# Nanobody substitutions against Glc operon protein GlcG

Target, bacterial GlcG: MDYTRTVHDLTLIAAQTLIDYGLQLATERNVKISIAIADRAGALLAFLRMDDAPMVTIDVAIGKAHSAALLNAPSKQFEDFINTGITSMVTTPNILPLQGGVPVIHKDHVVGAVGISGASGYVDNEIATILADYVK

Starting nanobody (both chains are numbered sequentially): EVQLQESGGGLVQAGGSLRLSCAASGRTFSSYWMGWFRQAPGKEREFVAEIDKSGDNTYYADSVKGRFTISRDNAKNTVYLQMNSLKPEDTAVYYCAAIFEGYGAPAYWGQGTQVTVSS

Backbone model:
Amino acid sequence: MDYTRTVHDLTLIAAQTLIDYGLQLATERNVKISIAIADRAGALLAFLRMDDAPMVTIDVAIGKAHSAALLNAPSKQFEDFINTGITSMVTTPNILPLQGGVPVIHKDHVVGAVGISGASGYVDNEIATILADYVK
Amino acid sequence: EVQLQESGGGLVQAGGSLRLSCAASGRTFSSYWMGWFRQAPGKEREFVAEIDKSGDNTYYADSVKGRFTISRDNAKNTVYLQMNSLKPEDTAVYYCAAIFEGYGAPAYWGQGTQVTVSS
């Protein structure tokens, strides 16, 4: 019986690559965002805040990434549950039910997550999805 | 607090045009991103277009790019959606929304206006 197992986690190099690409996507869209990259456990691995991104985007981007990692699903899923009437979901600890958090899946494993805040939810989620798909 | 009222919906033939308006009442209209969403029968509400606080940057769903134009007039507290080259698949209830920057979620919704495109 093994008391341990191997899991796959996003590397810092991958997180830096995602941060750089996220900055490029935001610049192309002329938006001011915060970008959070979390590991498979939802812990912050890398973060960038663009100049003039609102201060609230710091914790919101981190919360979106954290939520997506914990859920193994986009944070939009929880936003949709609540908007369709399952309001008890707001009591879930440490879940931020706002779209813009997307898990990073590599070879069928969730290895981390991306969180984006600073534009609309739609644009945040689009950027997060592009980044999450980049390392497949 | 912001209250939103859409207008300009109606029945139009395919290939035609409509202009939707959304009048906002309340303070700080210029502090919100504004957006248009739509919901066809039996479908989820989908993103159509949005515009940032200043009006300098606009974003569109792929299905409407090149045909729809969003604009805003902060002096009149109004956002517009110009819809050209309308197709039957554009038939939906169109909703105006005010969106909190940072959270990214719509804070306020209008009541919706029906757009019907006949073939």

Every structure and binding outcome here is a prediction, with no measurement behind it.

## Mutant 1: S31→R + W33→D

This pair of CDR1 substitutions is disfavored by the calculation. It adds two charges and removes a large aromatic surface. Neither the mutant nor the starting nanobody can be placed reliably on the target, so contacts cannot explain the result. The starting sequence remains the working design.

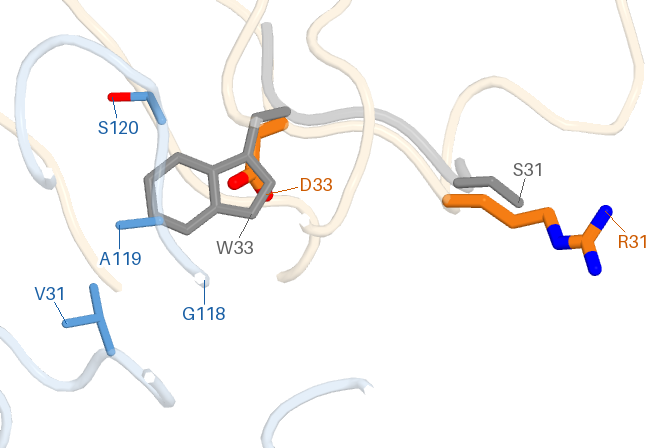
S31→R + W33→D near target V31 and G118–S120, with old side chains gray, new ones orange and target residues blue. In every panel, a dashed line is a polar contact in that particular model; the discussion ignores those that don't recur across predictions.

## Mutant 2: I99→F + G104→T

Predicted affinity is lower with these CDR3 substitutions. Both add bulk, and threonine restricts a backbone that glycine leaves flexible. The binding position is still uncertain, so no particular contact can be blamed.

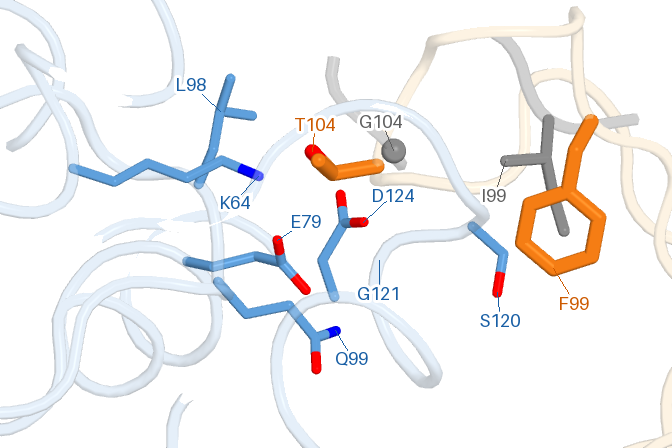
I99→F + G104→T with target K64, E79, L98, Q99, S120, G121 and D124.

## Mutant 3: G102→N + G104→F

Replacing both CDR3 glycines underperforms in silico. The loop probably loses some freedom to bend, but there is no dependable complex in which to check this.

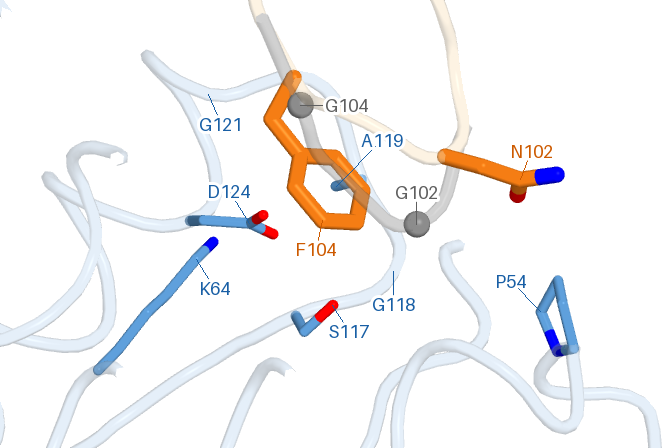
G102→N + G104→F with target P54, K64, S117–A119, G121 and D124.

## Mutant 4: Y59→T + G104→A

This combination is computed to be unfavorable. It removes a ring from CDR2 and adds a methyl group to CDR3. The nanobody again finds no convincing placement, leaving the cause open and the starting sequence in place.

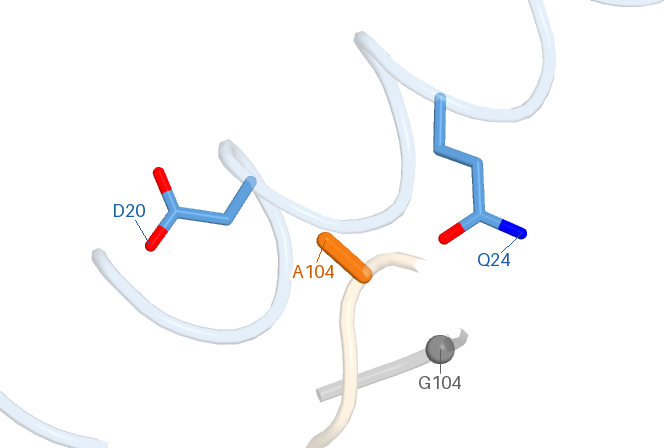
G104→A with target D20 and Q24, the old binder overlaid on the new pose.

## Mutant 5: Y59→W + I99→E

The modelled interaction gets stronger with this CDR2 and CDR3 pair, and a defined complex appears. Binder W59 rests against target V31 and V123, nonpolar side chains that suit its broad ring. Binder E99 lies against target S120 and hydrogen-bonds to the G121 backbone, which an isoleucine side chain cannot do. Either substitution could be responsible, and both enter the working design.

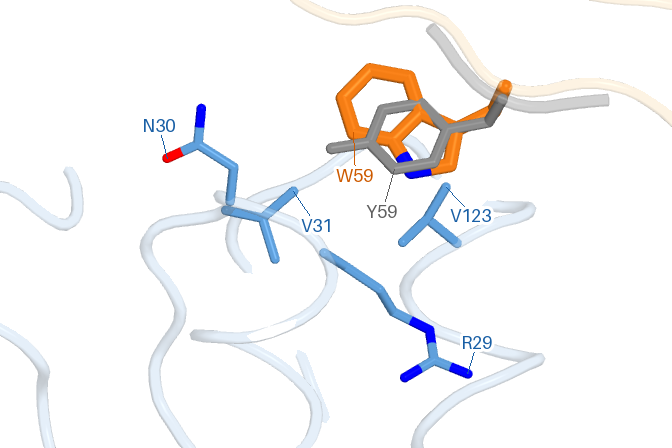
Y59→W beside target R29, N30, V31 and V123.

## Mutant 6: N57→D + E101→K

Predicted affinity is much lower with these two charge changes. In the working design, N57 in CDR2 only grazes target N30, and E101 in CDR3 brushes target P54, G118 and A119. The mutant loses its defined placement, more than such light contacts explain. Altered electrostatics or loop shape may contribute.

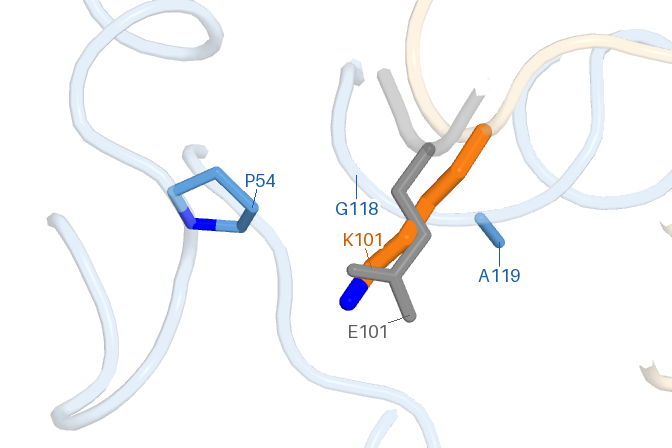
E101→K near target P54, G118 and A119.

## Mutant 7: N57→G + G104→F

The calculation strongly disfavors this pair. Binder G104 had been lightly touching target K64, E79, L98, Q99, G121 and D124, and now no reliable complex forms. A phenyl ring may be hard to fit among those neighbors, while glycine at 57 could loosen CDR2.

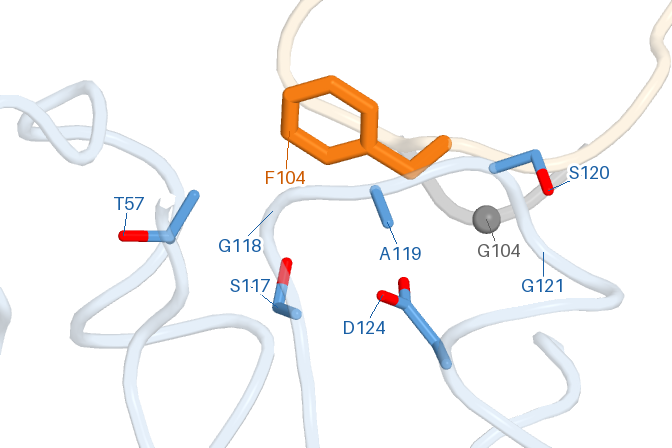
G104→F with target T57, S117–G121 and D124.

## Mutant 8: W33→D + E99→I

This mutant, which restores the original residue at 99, underperforms badly in silico. Binder W33 had covered target V31, A119 and S120, a patch of small side chains offering no positive partner for aspartate. Isoleucine also gives up the hydrogen bond to target G121. The binding position becomes uncertain, and the two losses cannot be separated.

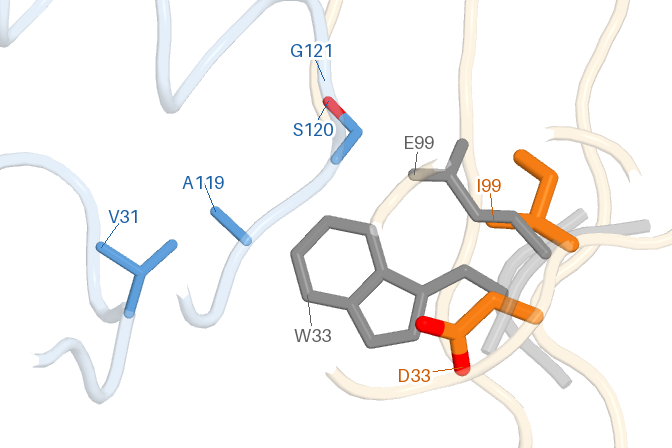
W33→D + E99→I with target V31 and A119–G121.

## Mutant 9: W33→Y + W59→Y

Exchanging both tryptophans for tyrosine weakens the modelled interaction. The two had shared target V31, with W33 extending to A119 and S120 and W59 to V123. No dependable placement survives, so aromatic character alone seems insufficient. Ring shape or the added hydroxyls may matter. The working design is still mutant 5.

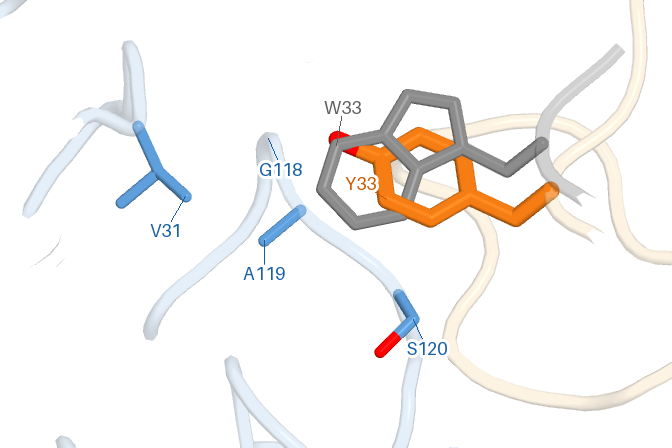
W33→Y beside target V31 and G118–S120.

## Mutant 10: E50→D + W59→F

These conservative CDR2 substitutions are strongly favored by the calculation. Binder D50 keeps the hydrogen bond to target S120 with a side chain one carbon shorter. Binder F59 retains target V123 and exchanges V31 for R29, whose long side chain can lie along a ring. Meanwhile, binder E99 loses its contact with target S120 and its bond to G121.

The contacts do not readily explain so large a gain, though the smaller residues may let the surfaces fit more closely. Both are carried into the working design.

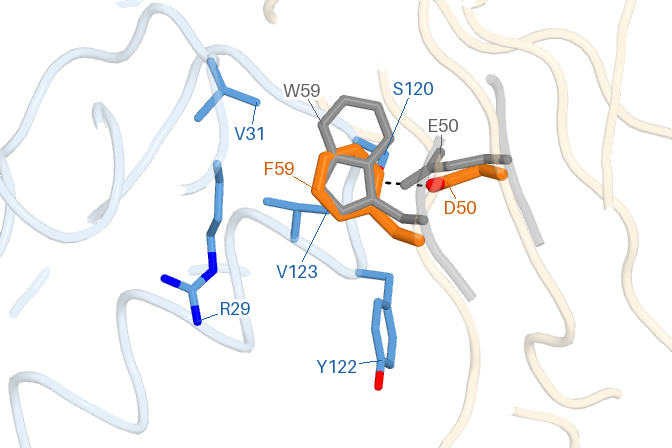
E50→D + W59→F with target R29, V31, S120, Y122 and V123.

## Mutant 11: E101→R + Y103→L

This CDR3 pair is computed to be very unfavorable. Binder R101 presses against target P54, which glutamate only skimmed. However, Y103 had sat firmly on target V56, and leucine makes just glancing contact with V56, V60 and K64. Losing the ring is a plausible cost. So is the charge reversal, since a positive residue at 101 also featured in mutant 6.

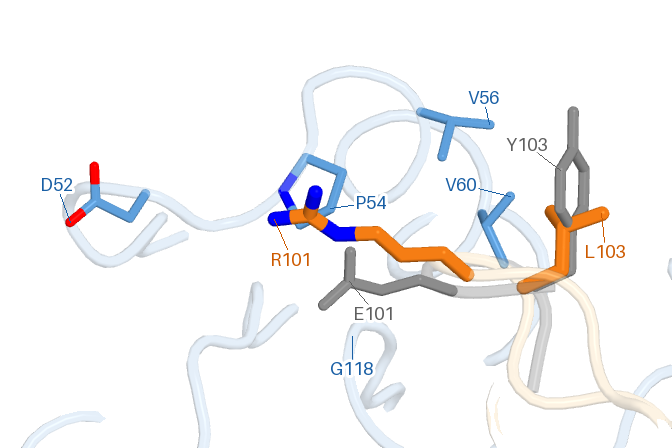
E101→R + Y103→L with target D52, P54, V56, V60 and G118.

## Mutant 12: F59→T + G104→Y

Predicted affinity is lower for this pair, despite several new contacts. Binder T59 meets target Y122 and V123 but leaves R29. Binder Y104 settles on target V56 and V60, away from the glycine's neighbors Q99, G121 and D124, while Y103 loses its hold on V56. Binder N57 gains hydrogen bonds to the target R29 and N30 backbones, and E99 regains its bond to G121. These additions apparently fail to offset the missing ring at 59 or the rearranged CDR3.

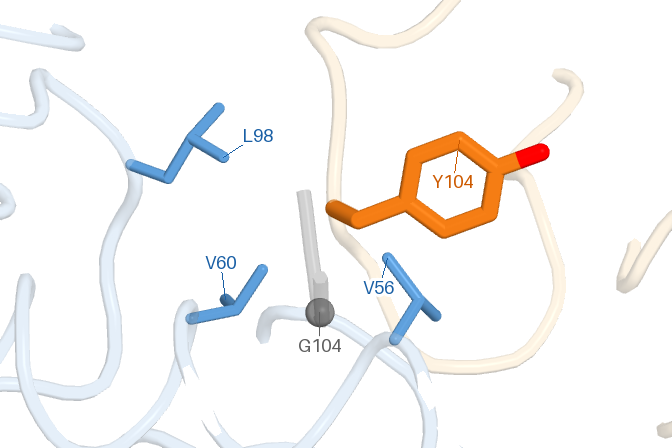
G104→Y with target V56, V60 and L98, the old binder overlaid on the new pose.

## Mutant 13: F59→V + Y103→F

The modelled interaction gets much weaker with these substitutions. Binder V59 keeps target V123 but no longer lies against R29, although N57 gains a hydrogen bond to that residue's backbone. Binder F103 holds target V56 and adds L98. Since packing grows at 103 and shrinks at 59, valine is the likelier liability, though it is not tested alone.

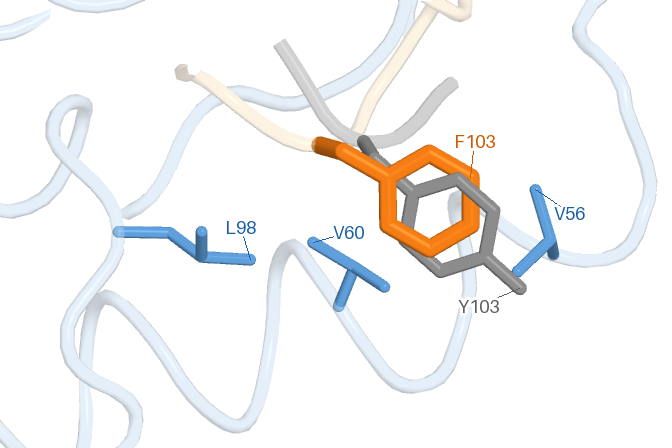
Y103→F beside target V56, V60 and L98.

## Mutant 14: D50→Q + F59→I

This CDR2 mutant falls far short of the working design in silico. It replaces the carboxylate bonded to target S120 with a longer, neutral amide, and the ring against target R29 and V123 with a branched chain. The complex can no longer be modelled with confidence. As in mutants 12 and 13, a nonaromatic residue at 59 accompanies the decline.

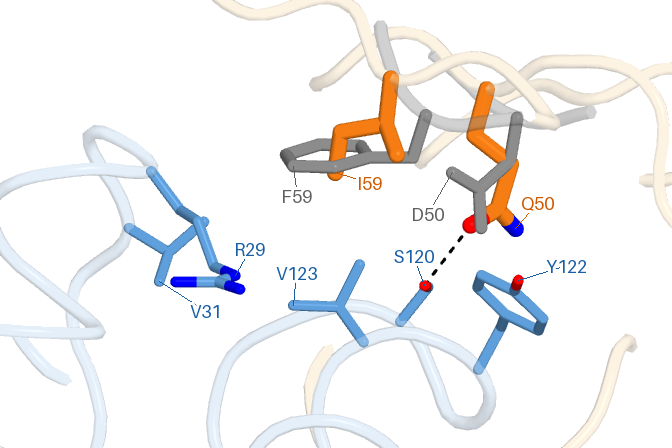
D50→Q + F59→I with target R29, V31, S120, Y122 and V123.

## Mutant 15: D50→Y + G104→N

Predicted affinity drops sharply with this pair, and the binding position becomes unclear. Tyrosine may be too bulky where binder D50 bonded to target S120. Asparagine adds a side chain where binder G104 passed close to target Q99, G121 and D124. Either could disturb the fit, and mutant 10 stays the working design.

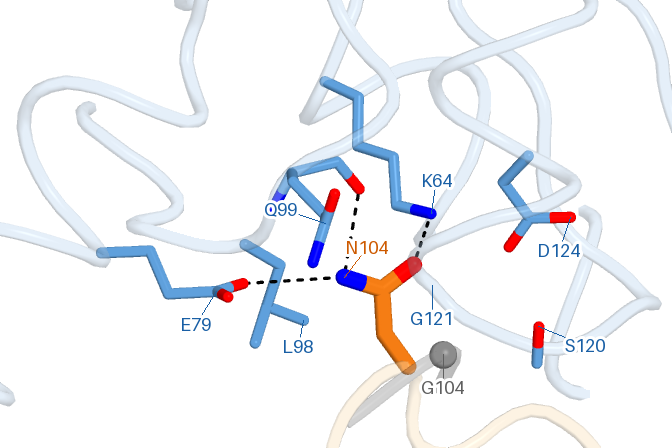
G104→N with target K64, E79, L98, Q99, S120, G121 and D124.

## Mutant 16: F100→L + Y103→F

This CDR3 pair outperforms the working design in silico. Binder F100 had no consistent target contact, and leucine just reaches target A119. Binder F103, lacking tyrosine's hydroxyl, suits the nonpolar target V56 and L98, where Y103 engaged only V56. The backbone of binder A105 also gains a hydrogen bond to target E79.

F103 made the same contacts in mutant 13, which supports suspecting V59 there. Here the gain could come from its packing, from L100 reshaping the loop, or from both. The working design takes both substitutions.

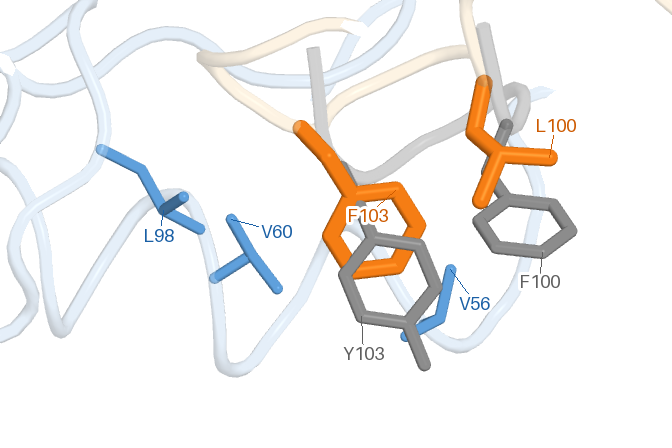
F100→L + Y103→F with target V56, V60 and L98.

## Mutant 17: G102→K + G104→A

Giving these CDR3 glycines side chains is computed to be highly unfavorable. The backbone of binder G102 had hydrogen-bonded to target K64, S117 and the A119 backbone, while G104 skirted target E79, L98, Q99 and G121. The mutant has no reliable placement. Lysine could crowd that network and repel target K64, and alanine may restrict the turn.

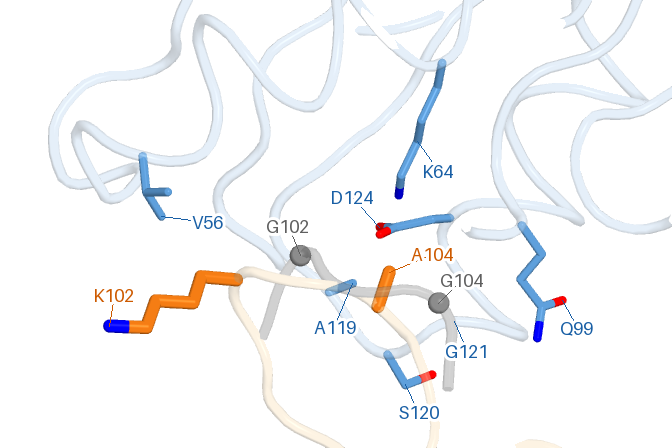
G102→K + G104→A with target V56, K64, Q99, A119–G121 and D124.

## What the predictions favor against GlcG

The best design is mutant 16, carrying E50→D + Y59→F + I99→E + F100→L + Y103→F. The calculation favors it by a wide margin over the starting nanobody, with moderate confidence in the interface.

Final sequence: EVQLQESGGGLVQAGGSLRLSCAASGRTFSSYWMGWFRQAPGKEREFVADIDKSGDNTFYADSVKGRFTISRDNAKNTVYLQMNSLKPEDTAVYYCAAELEGFGAPAYWGQGTQVTVSS

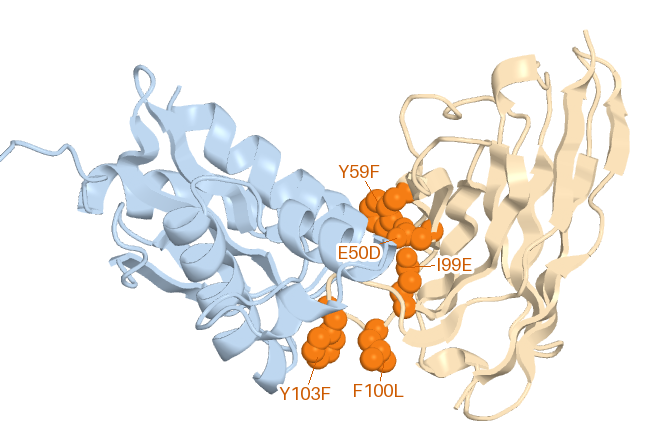
The final complex, with the target pale blue, the binder pale orange and side chains that differ from the start as orange spheres.

The predictions favor aromatic residues on the target's nonpolar patches. Binder W33 covers target V31, A119 and S120, F59 meets target R29 and V123, and F103 lies on target V56 and L98. Framework F47 adds contact with target Y122.

The polar contacts center on the target's S117–S120 stretch, where small binder residues appear to fit best. A short acid at 50 bonds to target S120, and glycine at 102 offers its backbone to target K64, S117 and A119. At the edges, binder N57 rests on target N30 and A105 bonds to target E79. Binder E99 and L100 arrive in favored pairs, but their own roles are uncertain. Framework E44 sits near target D80, a possible repulsion that remains untested.

The modelled results argue against replacing W33, using a nonaromatic residue or tyrosine at 59, enlarging 50, placing a positive charge at 101, putting leucine at 103, or adding side chains at 102 and 104. All substitutions are tested in pairs, so each single-position preference is an inference.